The target is Novel STAND NTPase 1 domain-containing protein from Crocosphaera watsonii, and the sequence used here may be a single domain of it. The site is mostly helical, mixing hydrophobic and charged side chains, with a short loop alongside.

Target sequence: MEFAHEILLSSWDELRRWLEEEKEAIILKNYLADETRRWQRLKEAQGESQARNELLKGSRLEQIVGLREANAFKKLGGLSPNENEFVNSSVAWRDQ

Starting binder, a 77-residue minibinder with two helices: QEAIVRAALKIGKDGVNEFMKKFLKAKEERREREEEEGGDDDDDDDEEDEERLIRAYELAVEYALAFIVFIAAAASA

Co-folded model of the target and the binder:
Amino acid sequence: MEFAHEILLSSWDELRRWLEEEKEAIILKNYLADETRRWQRLKEAQGESQARNELLKGSRLEQIVGLREANAFKKLGGLSPNENEFVNSSVAWRDQ
Amino acid sequence: QEAIVRAALKIGKDGVNEFMKKFLKAKEERREREEEEGGDDDDDDDEEDEERLIRAYELAVEYALAFIVFIAAAASA
């Protein structure tokens, strides 16, 4: 009876950590979708020079890059081509 | 018994992923329709949108945990 309870308790910290990482990935995926759409609209309306002001930067860019490298977005459906373009453009601008 | 509990953990995690994947897809499809229709894009609701996302995540987690605990209890019987 208590054996299965013991297995759950021993795995609890791992499960908790997984849940927190999944929450972070979900929030950032939603944010990235919104910001990609906004960036695309600005680029189409006013050109690439104006759209550069809306590129990702700072800690959010680094979090998203790290999650993409870890394949954390894959199980949420992955990044769209536009989202990858947005992240790649942001990284390129950062490195200039 | 241990294998059954580990399988329940995997199924629970996969369930959270699948639910949130579908939630995000539905959200993206709604926003695409709104852009095509030229509807008013109300940015004042961004905090409300994140709250709904977090509530959906928390609901998925509740169901996954309930499932895992139920299977673990059944495996211990």

All structures and outcomes here come from computational prediction of the interface, and none is measured in a lab. Each design mutates the working design, meaning the best binder so far, and is compared with it.

## Design 1: R31Y/L53V/Y57E

In the starting binder, R31 forms a salt bridge with target D34 and lies against target R37. Binder L53 rests on target I26, I27 and N30, while Y57 contacts target K23 and I26 and hydrogen-bonds to the backbone of target L19.

The design comes out far behind in the prediction and is dropped. The binder cannot be placed reliably, so there are no new contacts to read, and this design alone cannot show which mutation is responsible.

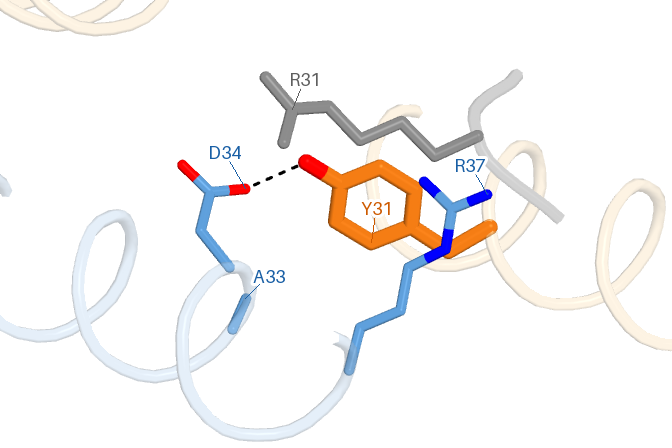
R31Y beside target A33, D34 and R37, with the old side chain in gray, the new one in orange and target residues in blue. These views use one predicted model apiece and draw its polar contacts as dashes; a bond that most other predictions lack is treated as absent in the text.

## Design 2: K21L

Binder K21, on the first helix, lies against the target loop at L76 and G77. With leucine there, the modelled interaction gets much weaker, so lysine stays. L21 reaches target L76 but not G77, and binder L24 loses contact with target K29. A branched hydrophobic side chain may suit this loop less well than a flexible one with a polar tip.

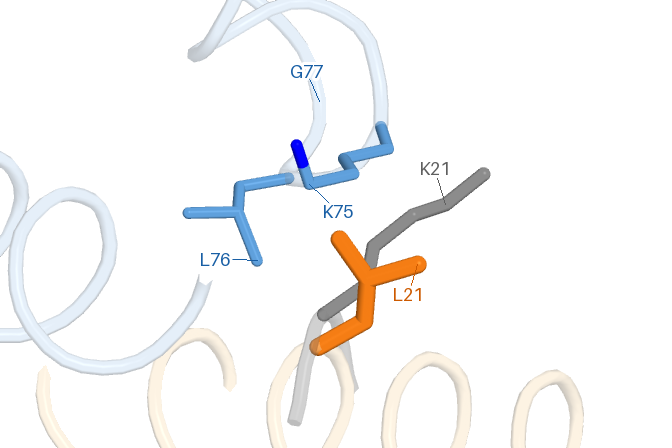
K21L with target K75, L76 and G77.

## Design 3: M20L/E35D/V61M

Binder M20 sits on target I26 and binder V61 on target L19, while E35 forms salt bridges with target R37 and R41. The prediction puts this combination far behind the working design, with no dependable placement of the binder. Reshaped hydrophobic contacts or a shorter acidic side chain could be the cause, but their effects cannot be separated.

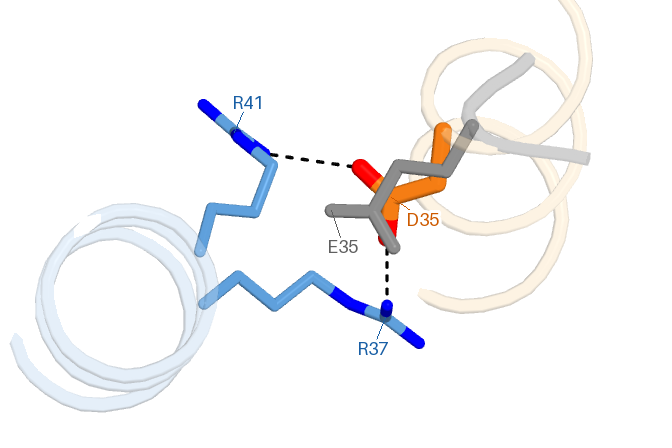
E35D with target R37 and R41.

## Design 4: K21F

An aromatic ring replaces the binder lysine that meets target L76 and G77. The modelled interaction becomes much weaker, and the mutation is discarded. F21 keeps both loop contacts and binder K13 gains one with target L15, so the contacts do not explain the loss. Taken with K21L, it suggests that this position disfavors large hydrophobic groups.

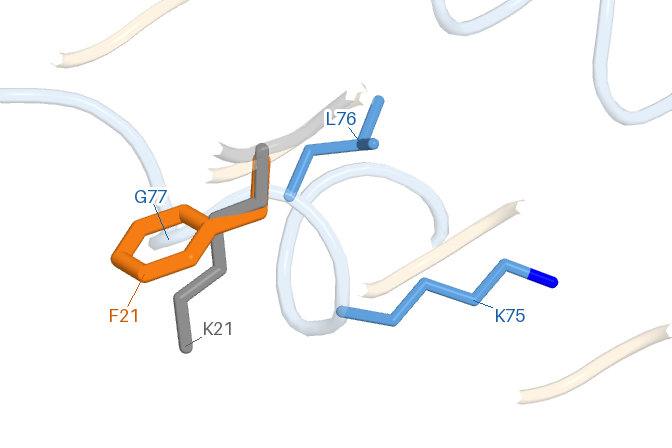
K21F with target K75, L76 and G77.

## Design 5: S76F

Binder S76, at the end of the second helix, only grazes target M1 and A4. The design comes out about level in the prediction and is not adopted. F76 settles on target A4, while binder L9 and K13 pick up contact with target L15, and Y57 packs against target L19. Extra contacts evidently need not improve a design.

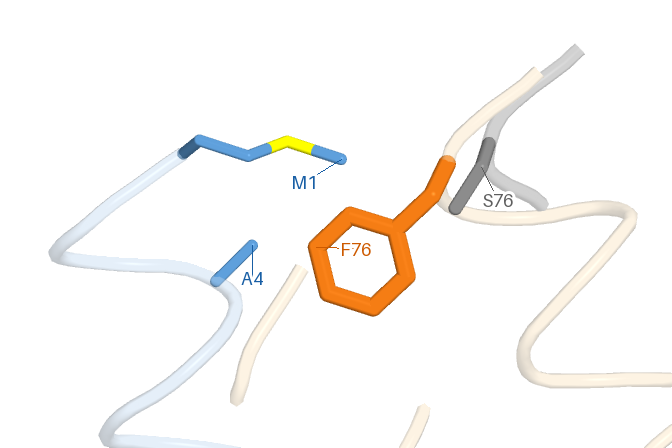
S76F with target M1 and A4.

## Design 6: Y57E

This mutation from design 1 now appears alone, replacing the tyrosine that lies on target K23 and I26 and hydrogen-bonds to the target L19 backbone. The design falls far behind in the prediction, and the binder's position becomes uncertain. Glutamate probably fails because it has neither the ring for packing nor the hydroxyl to donate a hydrogen bond. Y57E could account for design 1, although the other mutations there may also do harm.

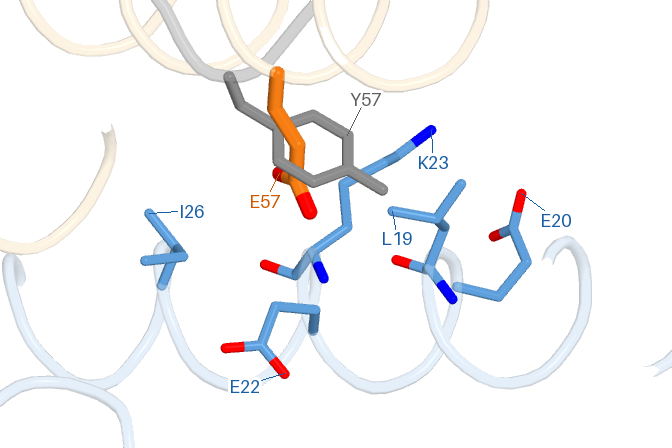
Y57E with target L19, E20, E22, K23 and I26.

## Design 7: L24F/R31N/E50D

Binder L24 contacts target K29 and N30, R31 pairs with target D34 and touches target R37, and E50 has no consistent partner. The modelled interaction gets weaker, leaving the starting binder as the working design.

F24 adds contacts with target I26 and L76, N31 hydrogen-bonds to target R37, and D50 brushes target N30. Binder E34 gains a salt bridge to target R37, but binder positions 28, 31 and 35 lose theirs. The lost charge pairs may outweigh the added packing, though no single mutation can be blamed.

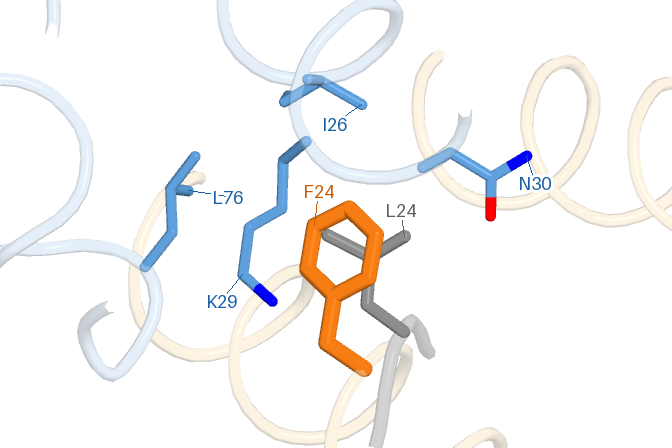
L24F with target I26, K29, N30 and L76.

## Design 8: N17S

Binder N17, on the first helix, lies against target W18 and K75. The serine variant comes out ahead in the prediction and becomes the working design. S17 gives up target W18, keeps K75 and forms a hydrogen bond with target E22, while binder K13 gains contact with target L15. The likely benefit is a short hydroxyl side chain well placed to donate to the carboxylate, perhaps also letting the helix settle better.

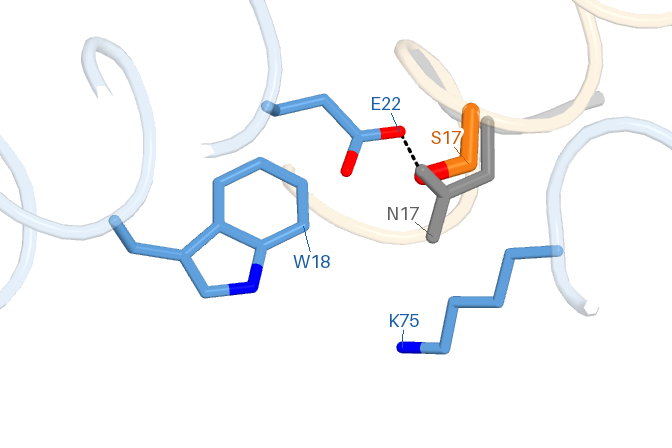
N17S with target W18, E22 and K75.

## Design 9: L53F

Binder L53, on the second helix, fits against target I26, I27 and N30. Phenylalanine makes the modelled interaction much weaker, so leucine is retained.

F53 touches the same residues, but contacts change elsewhere. Binder R6 and K13 form salt bridges with target E14, and V16 meets target W18. Binder V5, K13 and D49 lose target A4, L15 and N30, respectively. Such distant changes suggest that the larger ring shifts how the whole binder sits.

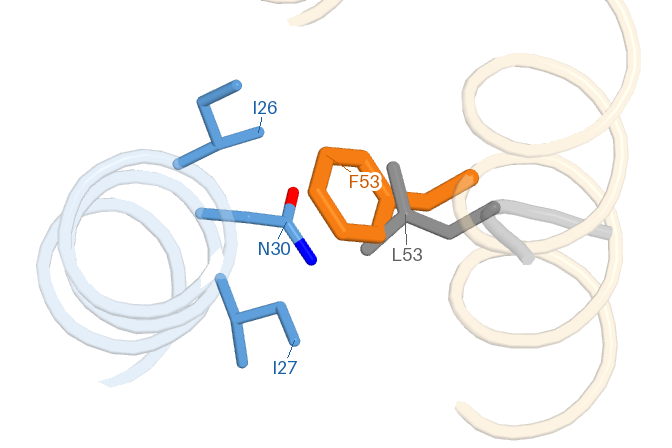
L53F with target I26, I27 and N30.

## Design 10: D44E/E62A/A77Q

Binder D44 and E62 make no lasting contact with the target, and the terminal A77 only skims target M1. The modelled interaction is essentially unchanged, and the working design stands. None of the new side chains engages the target consistently, which probably explains the tolerance.

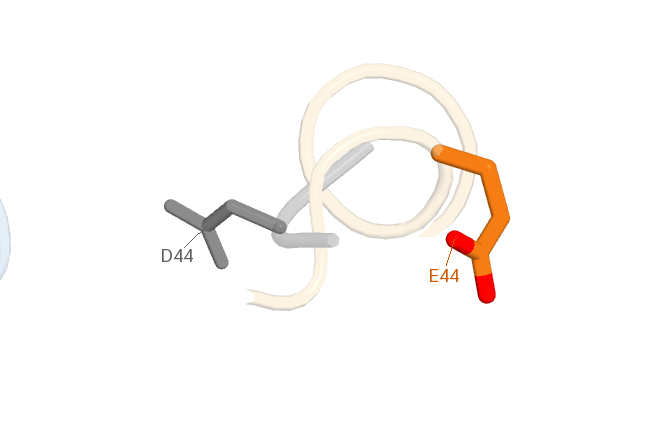
D44E, with the old binder laid onto the new pose and no target residue close enough to draw.

## Design 11: D49E/A72G/A75L

In the working design, D49 hydrogen-bonds to target N30 and sits near the like-charged target D34. Binder A72 lightly touches target A4 and L8, and A75 grazes target A4.

This design comes out behind in the prediction and is set aside. E49 loses the hydrogen bond but remains near target D34, G72 has no regular contact, and L75 just reaches target M1. Repulsion without the hydrogen bond may contribute, as may glycine's tendency to loosen a helix.

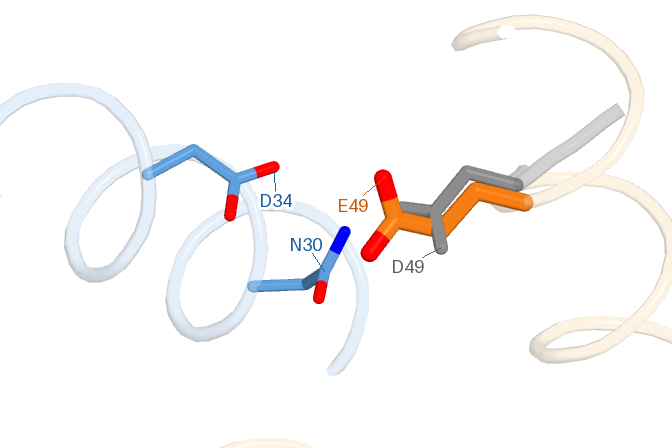
D49E with target N30 and D34.

## Design 12: E2K

This mutation reverses the charge of binder E2, which rests on target I7. The prediction is about even with the working design, so glutamate stays. K2 rests on the same isoleucine, suggesting that the contact uses the hydrocarbon stem common to both side chains.

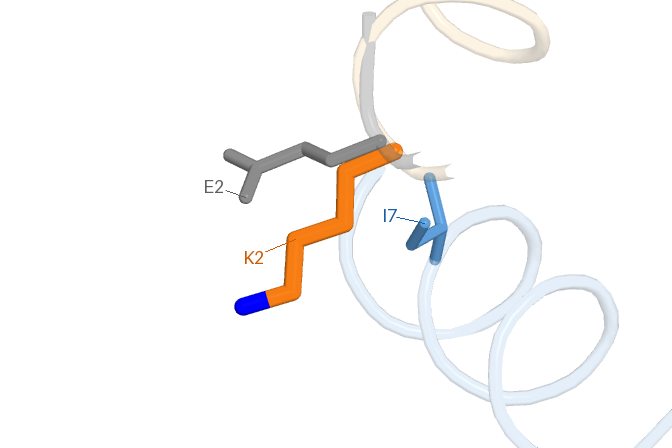
E2K with target I7.

## Design 13: K27V/R31K/A66S

Binder K27 hydrogen-bonds to target N30 and forms a salt bridge with target D34. R31 lies against the like-charged target R37, and A66 has no steady partner.

The design finishes roughly level in the prediction and is not carried forward. V27 hardly reaches target N30, binder D49 loses its hydrogen bond there, and S66 remains unengaged. K31 now pairs with target D34, which may compensate for the bridge lost at position 27.

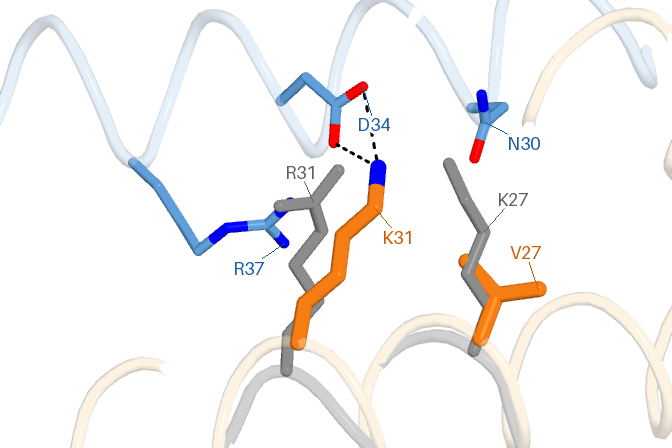
R31K and K27V with target N30, D34 and R37.

## Design 14: K13R/E28D/A77G

Binder K13 lies across target L15 and W18, E28 forms a salt bridge with target R37, and A77 brushes target M1. The modelled interaction stays about the same, and none of these mutations is kept.

R13 preserves the lysine's contacts, plausibly through its similarly long stem. D28 trades the salt bridge for a backbone hydrogen bond to target R37 and sits near target E83, while G77 makes no stable contact. Binder R31 replaces K27 in hydrogen-bonding to target N30, so the polar changes may offset one another.

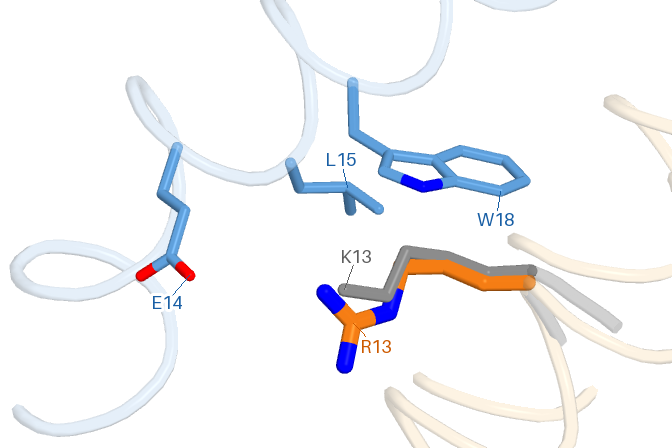
K13R with target E14, L15 and W18.

## Design 15: R31Q

Glutamine removes the positive charge of binder R31, which sits against target R37. The design comes out neither ahead nor behind in the prediction, and arginine remains. Q31 still touches target R37, but binder E28 loses its salt bridge there and D49 its hydrogen bond to target N30. Relief from repulsion may balance those losses.

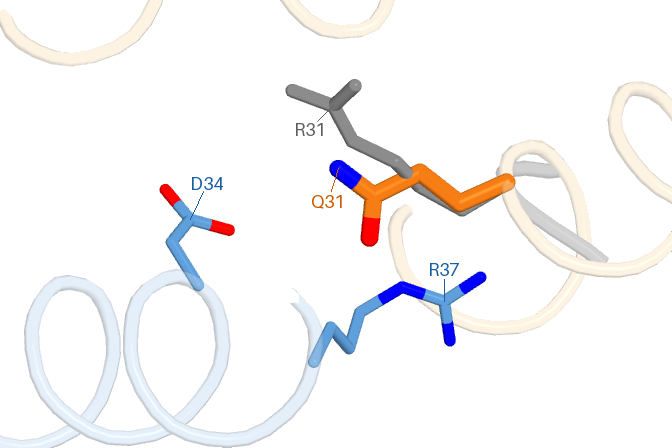
R31Q with target D34 and R37.

## Design 16: K21R

Arginine replaces the binder lysine lying on target L76 and G77. The modelled interaction holds steady, and the working design is unchanged. R21 keeps both contacts. Unlike leucine and phenylalanine, it ends in a charged group that is comfortable in water, which may be why it is tolerated.

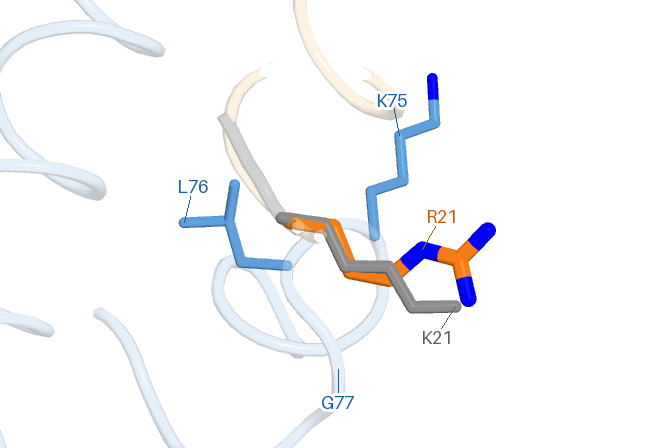
K21R with target K75, L76 and G77.

## Design 17: L9I/K21A/R31K

Binder L9 makes glancing contact with target L8, S11 and L15. K21 meets target L76 and G77, and R31 lies against target R37. The modelled interaction gets stronger, and all three mutations enter the working design.

I9 and K31 keep their predecessors' contacts, while A21 touches only target L76. Binder S17 loses target K75, and D49 loses both its hydrogen bond to target N30 and its unfavorable closeness to target D34. The contacts offer no clear explanation, and no mutation can be credited alone. Position 21 apparently needs no positive charge in this setting, consistent with hydrophobic bulk being the earlier problem.

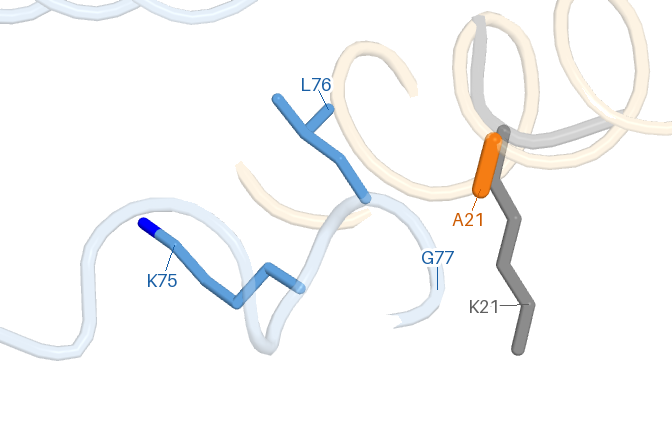
K21A with target K75, L76 and G77.

## The resulting binder

Design 17 is the best overall. It carries L9I/N17S/K21A/R31K, comes out ahead of the starting binder in the prediction, and has a confidently modelled interface.

Final sequence: QEAIVRAAIKIGKDGVSEFMAKFLKAKEERKEREEEEGGDDDDDDDEEDEERLIRAYELAVEYALAFIVFIAAAASA

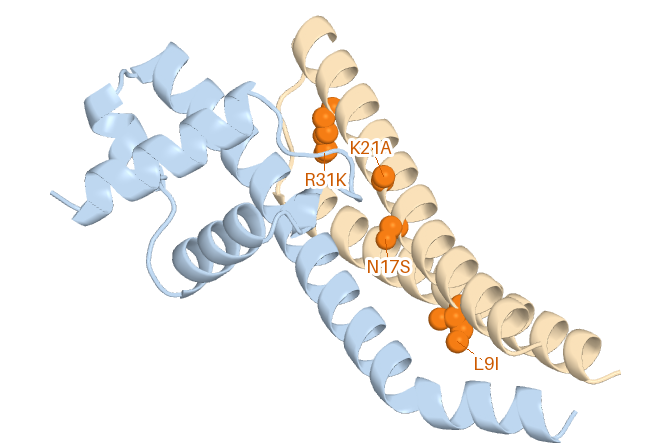
The final complex, with the target in pale blue, the binder in pale orange and side chains that differ from the start as orange spheres.

## What this target wants

The predictions favor closely fitted packing around target L19, K23 and I26, supplied by binder M20, L53, Y57 and V61. Single mutations support tyrosine over glutamate at 57, where it offers a ring and a hydrogen bond to the target backbone, and leucine over phenylalanine at 53. Evidence for keeping M20, V61 and nearby L24 comes only from combined mutations. Binder V5, K13 and L65 extend the packing to target A4, I7, W12, L15 and W18.

Small side chains are favored toward target E22 and the loop: serine at binder position 17 for its hydrogen bond and, in the final combination, alanine at 21. Lysine and arginine are also tolerated at 21. Around target D34, R37, R38 and R41, binder K27, E28, D41 and D46 provide complementary charges, and some rearrangement of these pairs appears acceptable.

The predictions argue against large hydrophobic residues at binder position 21, an aromatic ring at 53 and an acidic residue at 57. Charge reversal at 2 and added bulk at 76 bring no predicted gain.